# Fitting a minibinder to FliW

The bacterial flagellar assembly factor FliW poses a problem of mixed chemistry. At this site, greasy and aromatic side chains lie among charged groups and exposed loop backbone. A binder must cover the nonpolar surface without stranding polar atoms that would otherwise bond to water.

Target sequence: MLELQTVRFGTIPIQEDKVISFPKGILGFTWNKNYILLPHGENSPFLWLQSAEDGDLAFVVMSPTYVKTDYTIDIEQDVLDELGTDQTEDLEILCIVSIPQGKPEDMTINLLGPIIINARSRCAVQVITDTGKYSHRYPVLAGKNAG

Starting binder, a 92-residue minibinder: GVRLEITERDIERLLRFLKKLIARLEKRDPRFEKKALKQVRKWEKRAAGDDVDYIALFMEMIQVLQYLMMRFGGDPDFRREFRRLFREYRRQ

Folding the sequences together gives this model.
Amino acid sequence: MLELQTVRFGTIPIQEDKVISFPKGILGFTWNKNYILLPHGENSPFLWLQSAEDGDLAFVVMSPTYVKTDYTIDIEQDVLDELGTDQTEDLEILCIVSIPQGKPEDMTINLLGPIIINARSRCAVQVITDTGKYSHRYPVLAGKNAG
Amino acid sequence: GVRLEITERDIERLLRFLKKLIARLEKRDPRFEKKALKQVRKWEKRAAGDDVDYIALFMEMIQVLQYLMMRFGGDPDFRREFRRLFREYRRQ
């Protein structure tokens, strides 16, 4: 079992069967290919997507259905091929959350750039979906942004 | 919502801002700074090429900027440097 020194979690175990491979990396962070998902807290909708290669690199993610229950995307065949499936039902979708320092009530979710995960193949791809349909800066706490 | 419209000039301005901001990380995290500057060079090459996907470039750059603010934005010296560079960026 390998261990990783991380800024946020100290030393954590890296279980090979828990590693998710991003063959193209995450947008803007193409030098990191391997990540693990860690809990953000008890009963939290948030997860940490922690680089398994760089302990300083992690993203907060959540299911977009927490903010849009009917969230759907069309997944192109080349993306399905990279994920190792022909079935969209096998895929999970997570989106990166941005939390402004000192203003967590202004947090946003990137609905335009979903991460698509095939848990069986342990592969994932971040894509850019329909720009006319979803915002890259959608408010997570809609009541605060609407009021 | 508002439709996302990104121009070549938007990309050029954001690239200059991010390049300067990332360069300020040399003393804080020189290993990350070097990797992030390599990413900036890749963006510069893509932006100078043919058939530029400005939305893809914008999404990558904004995702990096949001990460920097989450990771380093608790440091008052970093926030001060960010505000100085952001004022410069707005004037462009």
């Amino acid at each position: 079992m390998l261990e990783l020194q991380t800024v946020r979690f100290g030393t954590i175990p890296i279980q090979e069967d828990k590693v998710i491979s991003f063959p193209k990396g995450i947008l803007g962070f193409t030098w990191n290919k391997n990540y693990i998902l860690l809990p953000h807290g008890e009963n939290s909708p948030f997860l940490w997507l922690q680089s398994a290669e760089d302990g300083d690199l992690a993203f907060v993610v959540m299911s977009p259905t927490y903010v849009k229950t009917d969230y759907t995307i069309d997944i192109e065949q080349d993306v399905l091929d990279e994920l190792g499936t022909d079935q969209t039902e096998d895929l999970e979708i997570l989106c990166i959350v941005s939390i402004p320092q000192g203003k967590p009530e202004d947090m946003t979710i990137n609905l335009l750039g979903p991460i698509i995960i095939n848990a069986r193949s342990r592969c994932a791809v971040q894509v850019i979906t329909d720009t006319g349909k979803y915002s890259h800066r959608y408010p997570v706490l809609a009541g605060k942004n609407a009021g | 919502g508002v439709r996302l419209e990104i121009t070549e000039r938007d990309i050029e301005r954001l690239l200059r801002f991010l390049k300067k901001l990332i360069a300020r990380l040399e003393k804080r995290d020189p290993r990350f700074e070097k990797k992030a500057l390599k990413q900036v060079r890749k963006w510069e090459k893509r932006a100078a090429g043919d058939d530029v996907d400005y939305i893809a470039l914008f999404m990558e750059m904004i995702q990096v900027l949001q990460y920097l603010m989450m990771r380093f934005g608790g440091d008052p010296d970093f926030r001060r440097e960010f505000r100085r560079l952001f004022r410069e960026y707005r004037r462009q």

All structures and outcomes here were computed, and no experiment supports the judgments about binding. Each variant made one or more swaps in the binder and was compared with the working design, the best one up to that point.

## 1. Met59 to Leu

With Met59 swapped to Leu, predicted engagement with FliW remained steady. Both side chains, on binder helix 3, packed against the target's Leu112, Ile128 and His136, suggesting that either could supply the nonpolar bulk. Met59 stayed.

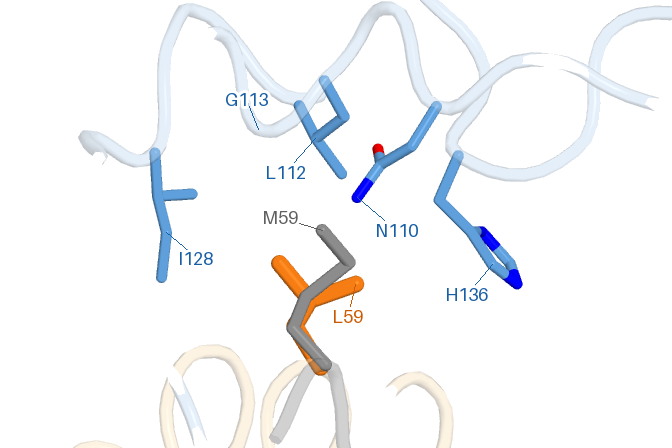
Met59 to Leu near target Leu112, Ile128 and His136, with the old side chain gray, the new one orange and target residues blue. The close-ups each come from a single predicted structure, whose polar contacts are dashed; the description keeps to bonds found in a majority of the models.

## 2. Leu4 to Lys, Met70 to Ala

When Leu4 to Lys and Met70 to Ala were introduced, modelled binding held steady. Leu4, in a loop, had only grazed target Leu112 and His136, and Lys made no lasting contact. Ala70 kept just one of methionine's faint contacts, with target Gln101. Both positions looked peripheral, and neither swap was kept.

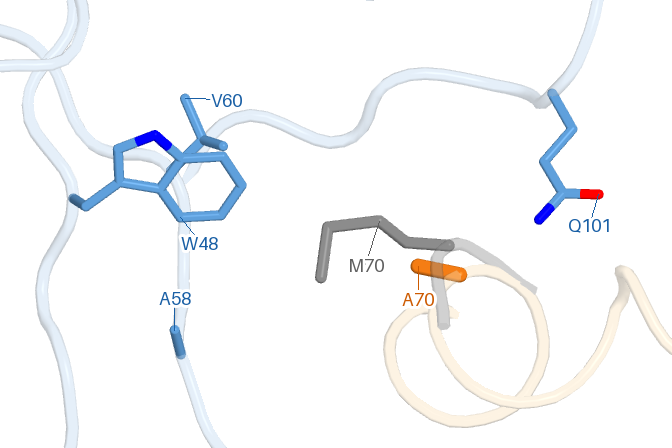
Met70 to Ala near target Ala58, Val60 and Gln101.

## 3. Gln39 to Glu

Gln39 to Glu appeared beneficial to predicted binding. On helix 2, Gln had rested on target Gly28 and hydrogen-bonded to Thr30. Glu kept both interactions and added packing on Thr30 and Trp31, while binder Lys42 gained its own bond to Thr30. A carboxylate is a strong hydrogen-bond acceptor, which may suit this loop. The variant became the working design.

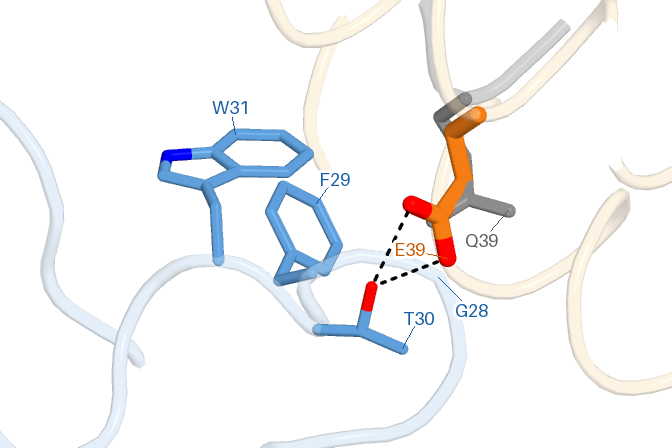
Gln39 to Glu beside target Gly28, Thr30 and Trp31.

## 4. Val64 to Leu

The binder bearing Val64 to Leu underperformed the working design in the prediction. Val, on helix 3, had fitted against target Gly28 and Phe29, whereas Leu met only Phe29. The longer side chain probably sat less snugly against the loop, and Val64 was retained.

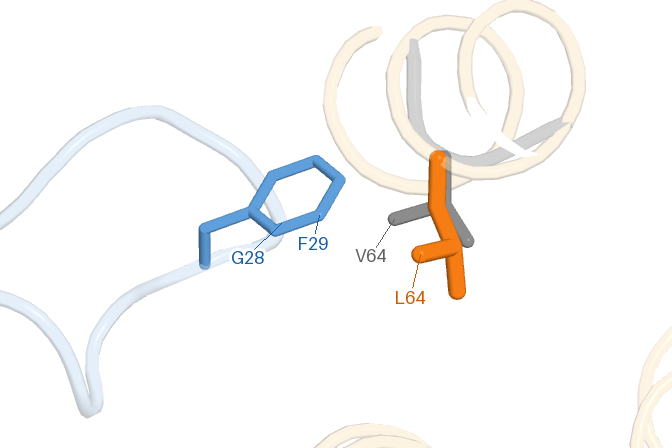
Val64 to Leu beside target Gly28 and Phe29.

## 5. Glu60 to Gly

Changing Glu60 to Gly made the computed hold on the target far tighter. Glu had pressed on target Leu27, while Gly merely brushed Leu27 and Gly28. Elsewhere, binder Ile55 reached target Ile128, Met59 reached Leu27, and Lys35 formed a salt bridge with Asp54, although Tyr67 lost contact with Phe59.

Glycine usually costs a helix stability, but removing a bulky, charged group beside a nonpolar loop may have let helix 3 settle better. Gly60 was carried forward.

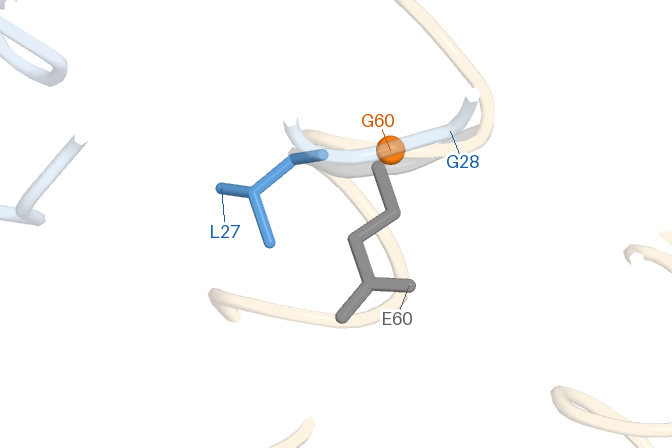
Glu60 to Gly beside target Leu27 and Gly28.

## 6. Lys35 to Phe

With Lys35 swapped to Phe, engagement was predicted to fade. Lysine on helix 2 had done two jobs, lying against target Trp31 and pairing its charge with Asp54. Phe managed only the first. Binder Arg31 took up a bridge to Asp54, but Glu39 lost its packing on Trp31, and the exchange apparently fell short. Lys35 stayed.

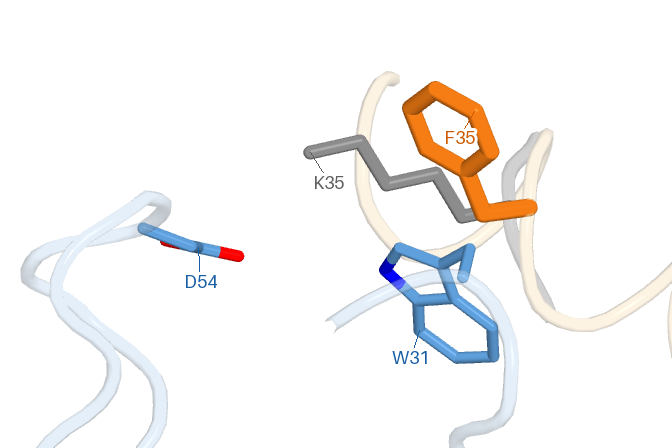
Lys35 to Phe near target Trp31 and Asp54.

## 7. Tyr67 to Lys

When Tyr67 to Lys was introduced, predicted binding declined sharply. Tyr, on helix 3, had covered target Phe29 and Leu57 and hydrogen-bonded to the backbone of Asp56. The variant could not be placed reliably, so its contacts are unknown, but a flexible, charged chain is plausibly a poor substitute for a ring here. Tyr67 was retained.

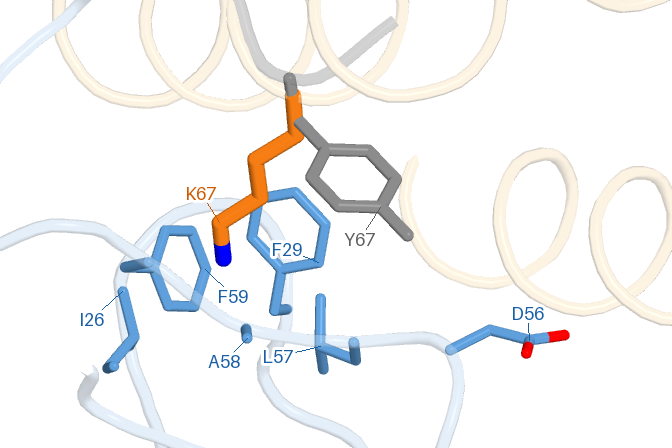
Tyr67 to Lys, overlaid on the earlier design's pose, near target Phe29, Asp56 and Leu57.

## 8. Gln63 to Phe

Gln63 to Phe appeared highly detrimental to modelled binding. From helix 3, the Gln amide had bonded to the target's Leu27 backbone, Asn110 and Gln126. No dependable pose emerged with Phe, whose ring can make none of these bonds and would probably leave those polar groups unsatisfied. The swap was dropped.

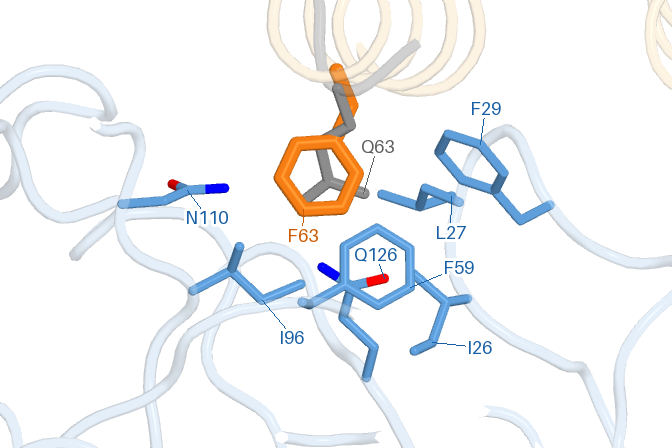
Gln63 to Phe among target Leu27, Asn110 and Gln126.

## 9. Glu39 to Leu, Gly60 to Ala

The binder bearing Glu39 to Leu and Gly60 to Ala fell far below the working design in predicted binding, and its docking was uncertain. Leu could not replace the side-chain bond to target Thr30, and Ala may have crowded Leu27 and Gly28. Their effects could not be separated, and neither was kept.

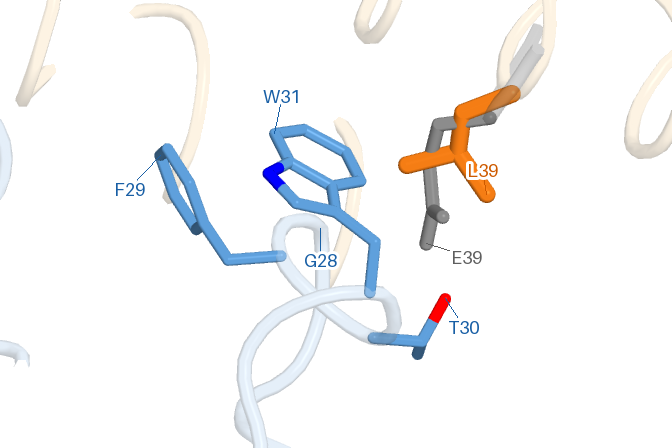
Glu39 to Leu beside target Gly28, Thr30 and Trp31.

## 10. Gly60 to Asn, Tyr67 to Asn, Arg71 to Ile

Changing Gly60 to Asn, Tyr67 to Asn and Arg71 to Ile left the computed hold far looser, with no trustworthy arrangement of the two proteins. The swaps added bulk facing target Leu27, removed the ring from Phe29 and Leu57, and took away the charge that had paired with Asp56. Any of these might have mattered, and all were discarded.

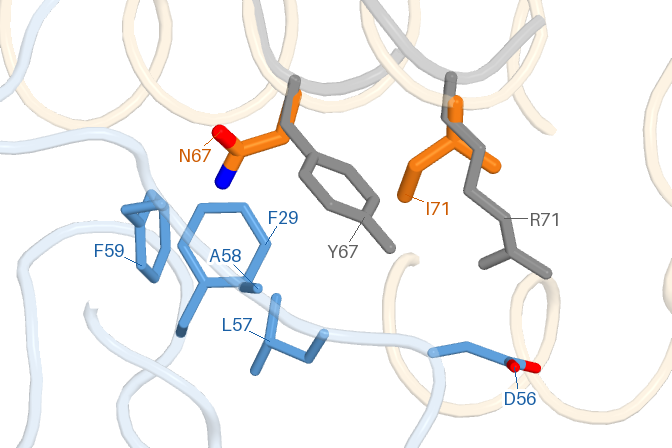
Tyr67 to Asn and Arg71 to Ile, overlaid on the earlier design's pose, near target Phe29, Asp56 and Leu57.

## 11. Glu39 to His

With Glu39 swapped to His, predicted engagement weakened greatly. His kept the packing on target Gly28, Thr30 and Trp31 and still bonded to Thr30. Around it, binder Trp43 gained contact with Gly28, but Phe32 left Trp31 and Lys42 lost its bond to Thr30. The ring may have disturbed its neighbors, though the contacts hardly explain so large a drop. Glu39 stayed.

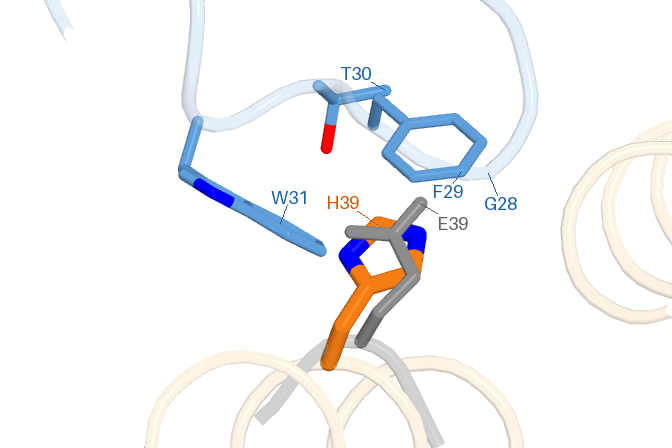
Glu39 to His beside target Gly28, Thr30 and Trp31.

## 12. Asp29 to Ala, Arg41 to Glu

When Asp29 to Ala and Arg41 to Glu were introduced, modelled binding improved. Asp29, in a binder loop, had sat near the like charge of target Asp56, while Ala made no persistent contact. Position 41, on helix 2, had no stable target partner before or after. Relief of repulsion is a reasonable inference, but neither swap was tested alone. Both entered the working design.

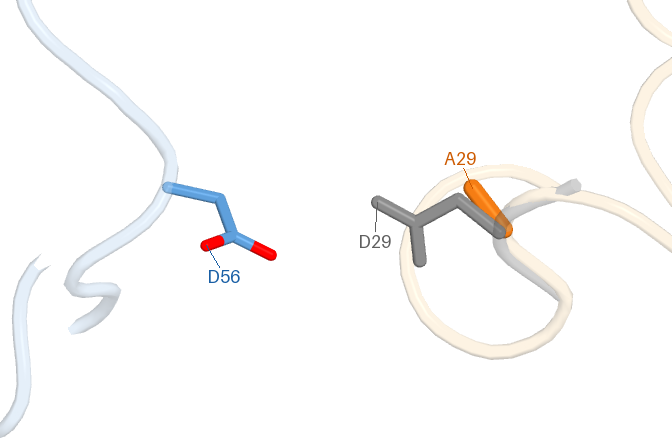
Asp29 to Ala near target Asp56.

## 13. Met59 to Leu, Val64 to Ser

Together, Met59 to Leu and Val64 to Ser appeared very damaging to predicted binding. Leu59 kept target Leu112 and His136 but traded Leu27 and Asn110 for Ile128. Ser64 still touched Phe29 but replaced packing on Gly28 with a bond to its backbone. Leu59 had been tolerated earlier, which casts suspicion on Ser64, although the binder had changed since then. Neither was adopted.

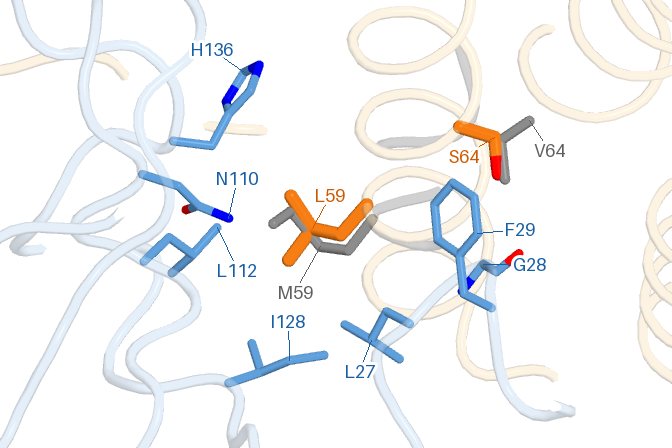
Met59 to Leu and Val64 to Ser near target Leu27, Gly28, Phe29 and Leu112.

## 14. Val2 to Leu

The binder bearing Val2 to Leu was predicted to perform like the working design. Val, in the N-terminal loop, had skimmed target Thr131, and Leu settled against Ser135. Contact at this edge seemed to count for little, and Val2 remained.

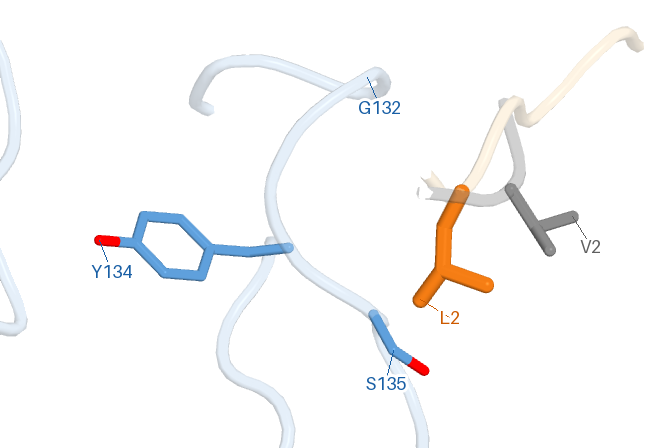
Val2 to Leu near target Gly132, Tyr134 and Ser135.

## 15. Arg3 to Phe, Ala36 to Phe, Tyr67 to Trp

Changing Arg3 to Phe, Ala36 to Phe and Tyr67 to Trp tightened the computed hold. Position 3 stayed marginal, near target Thr131 and Gly132. Ala36, on helix 2, had scarcely reached target Trp31, whereas Phe packed on both Phe29 and Trp31. Trp67 kept Phe29 and Leu57, added Phe59, and bonded to the backbone of Ala58 instead of Asp56.

Binder Phe32 shifted from target Phe29 toward Asp54 and Asp56, and Arg31 bridged to Asp54, while Met59 lost His136. Fuller aromatic coverage may explain the gain, but no single swap can be credited. All three were carried forward.

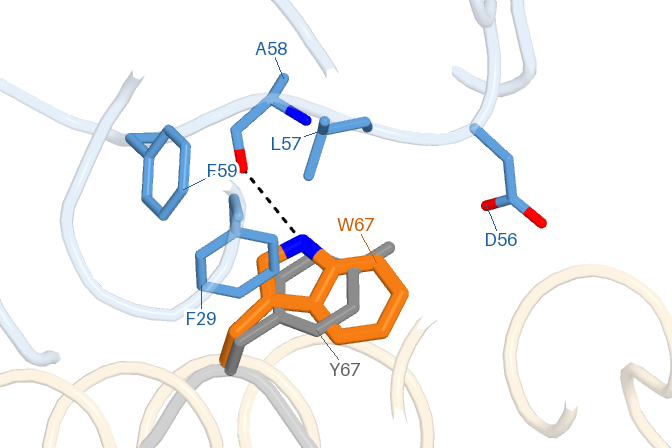
Tyr67 to Trp among target Phe29, Leu57, Ala58 and Phe59.

## 16. Ala56 to Leu

With Ala56 swapped to Leu, engagement was expected to stay level. On helix 3, Leu turned light contacts with target Leu27 and Ile128 into full packing, and binder Met59 regained His136. Why this brought no benefit was unclear. Ala56 stayed.

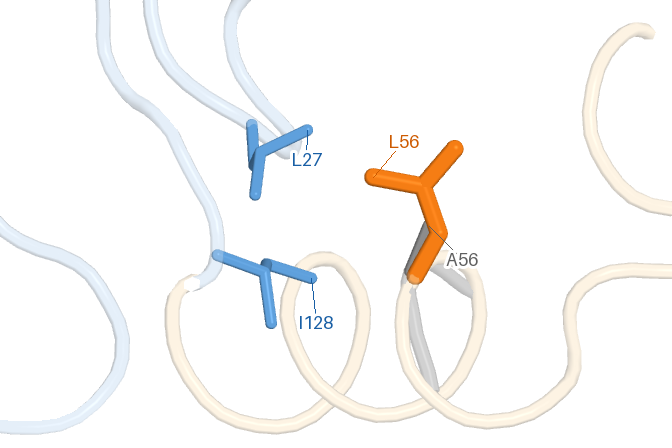
Ala56 to Leu beside target Leu27 and Ile128.

## 17. Gln66 to Asp

When Gln66 to Asp was introduced, predicted binding held steady. Both residues, on helix 3, rested on target Ser98, and Asp added a salt bridge to Arg137. The cost of stripping water from the charges may have offset their attraction. Gln66 was retained.

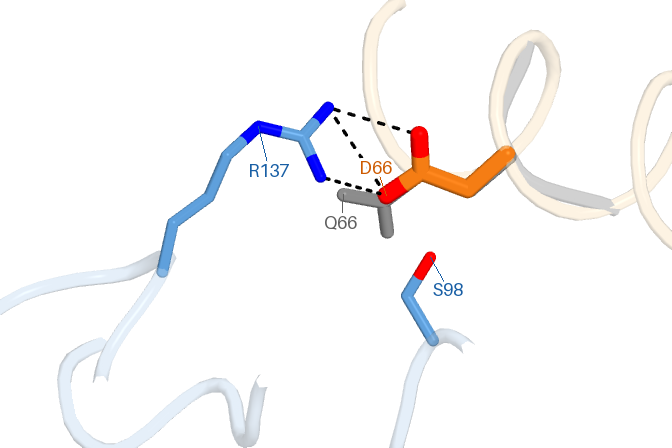
Gln66 to Asp near target Ser98 and Arg137.

## 18. Ile62 to Val

Ile62 to Val appeared inconsequential for modelled binding. Either residue, on helix 3, only glanced off target His136, so the lost carbon probably mattered little. Binder Met59 picked up contact with Gly113, but the swap was not kept.

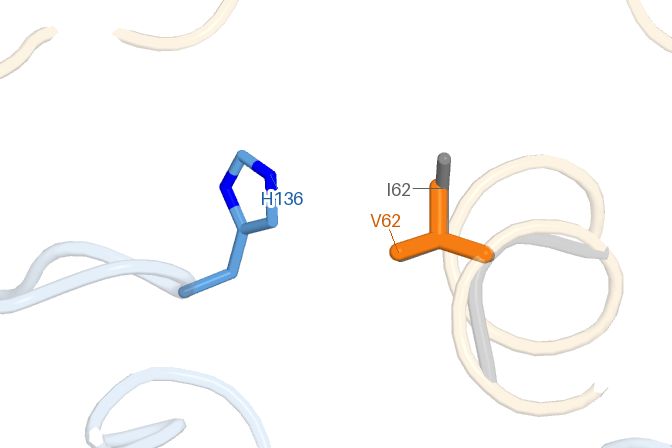
Ile62 to Val near target His136.

## The resulting design

The best design was variant 15, which combined Phe3, Ala29, Phe36, Glu39, Glu41, Gly60 and Trp67. It had a confidently modelled interface and far better predicted binding than the start.

Final sequence: GVFLEITERDIERLLRFLKKLIARLEKRAPRFEKKFLKEVEKWEKRAAGDDVDYIALFMGMIQVLQWLMMRFGGDPDFRREFRRLFREYRRQ

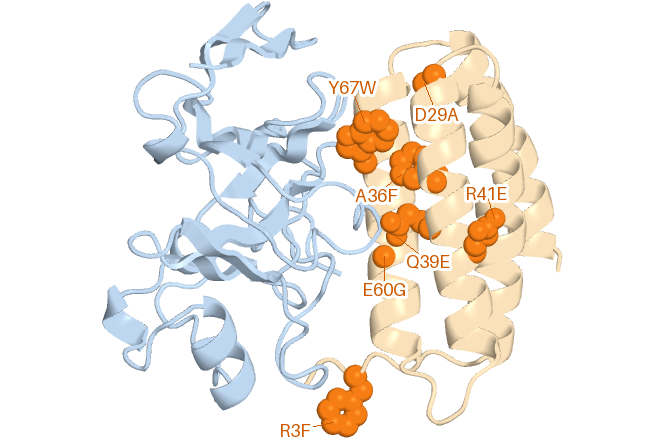
The final complex, with FliW pale blue, the binder pale orange and side chains that differ from the start as orange spheres.

## What FliW wants from a binder

The predictions favored a close fit of binder helices 2 and 3 around the target loop from Leu27 to Trp31. That meant Gly at binder position 60, compact nonpolar Val at 64, and an aromatic ring at 67. The best design also placed Phe32 and Phe36 against target Trp31, and nonpolar Met59 against Leu112 and Ile128.

Among polar contacts, they favored an amide at binder position 63 for the target's Leu27 backbone, Asn110 and Gln126, and Glu at 39 for Thr30. Lys was preferred to Phe at 35, and the final design paired Arg31 and Arg71 with target Asp54 and Asp56.

The models argued against bulk at binder position 60, a longer side chain at 64, rings at 39 or 63, and loss of the ring at 67. More tentatively, they disfavored a polar residue at 64 and an acid near target Asp56. Extra contacts at binder positions 2, 56 and 66 brought no predicted gain.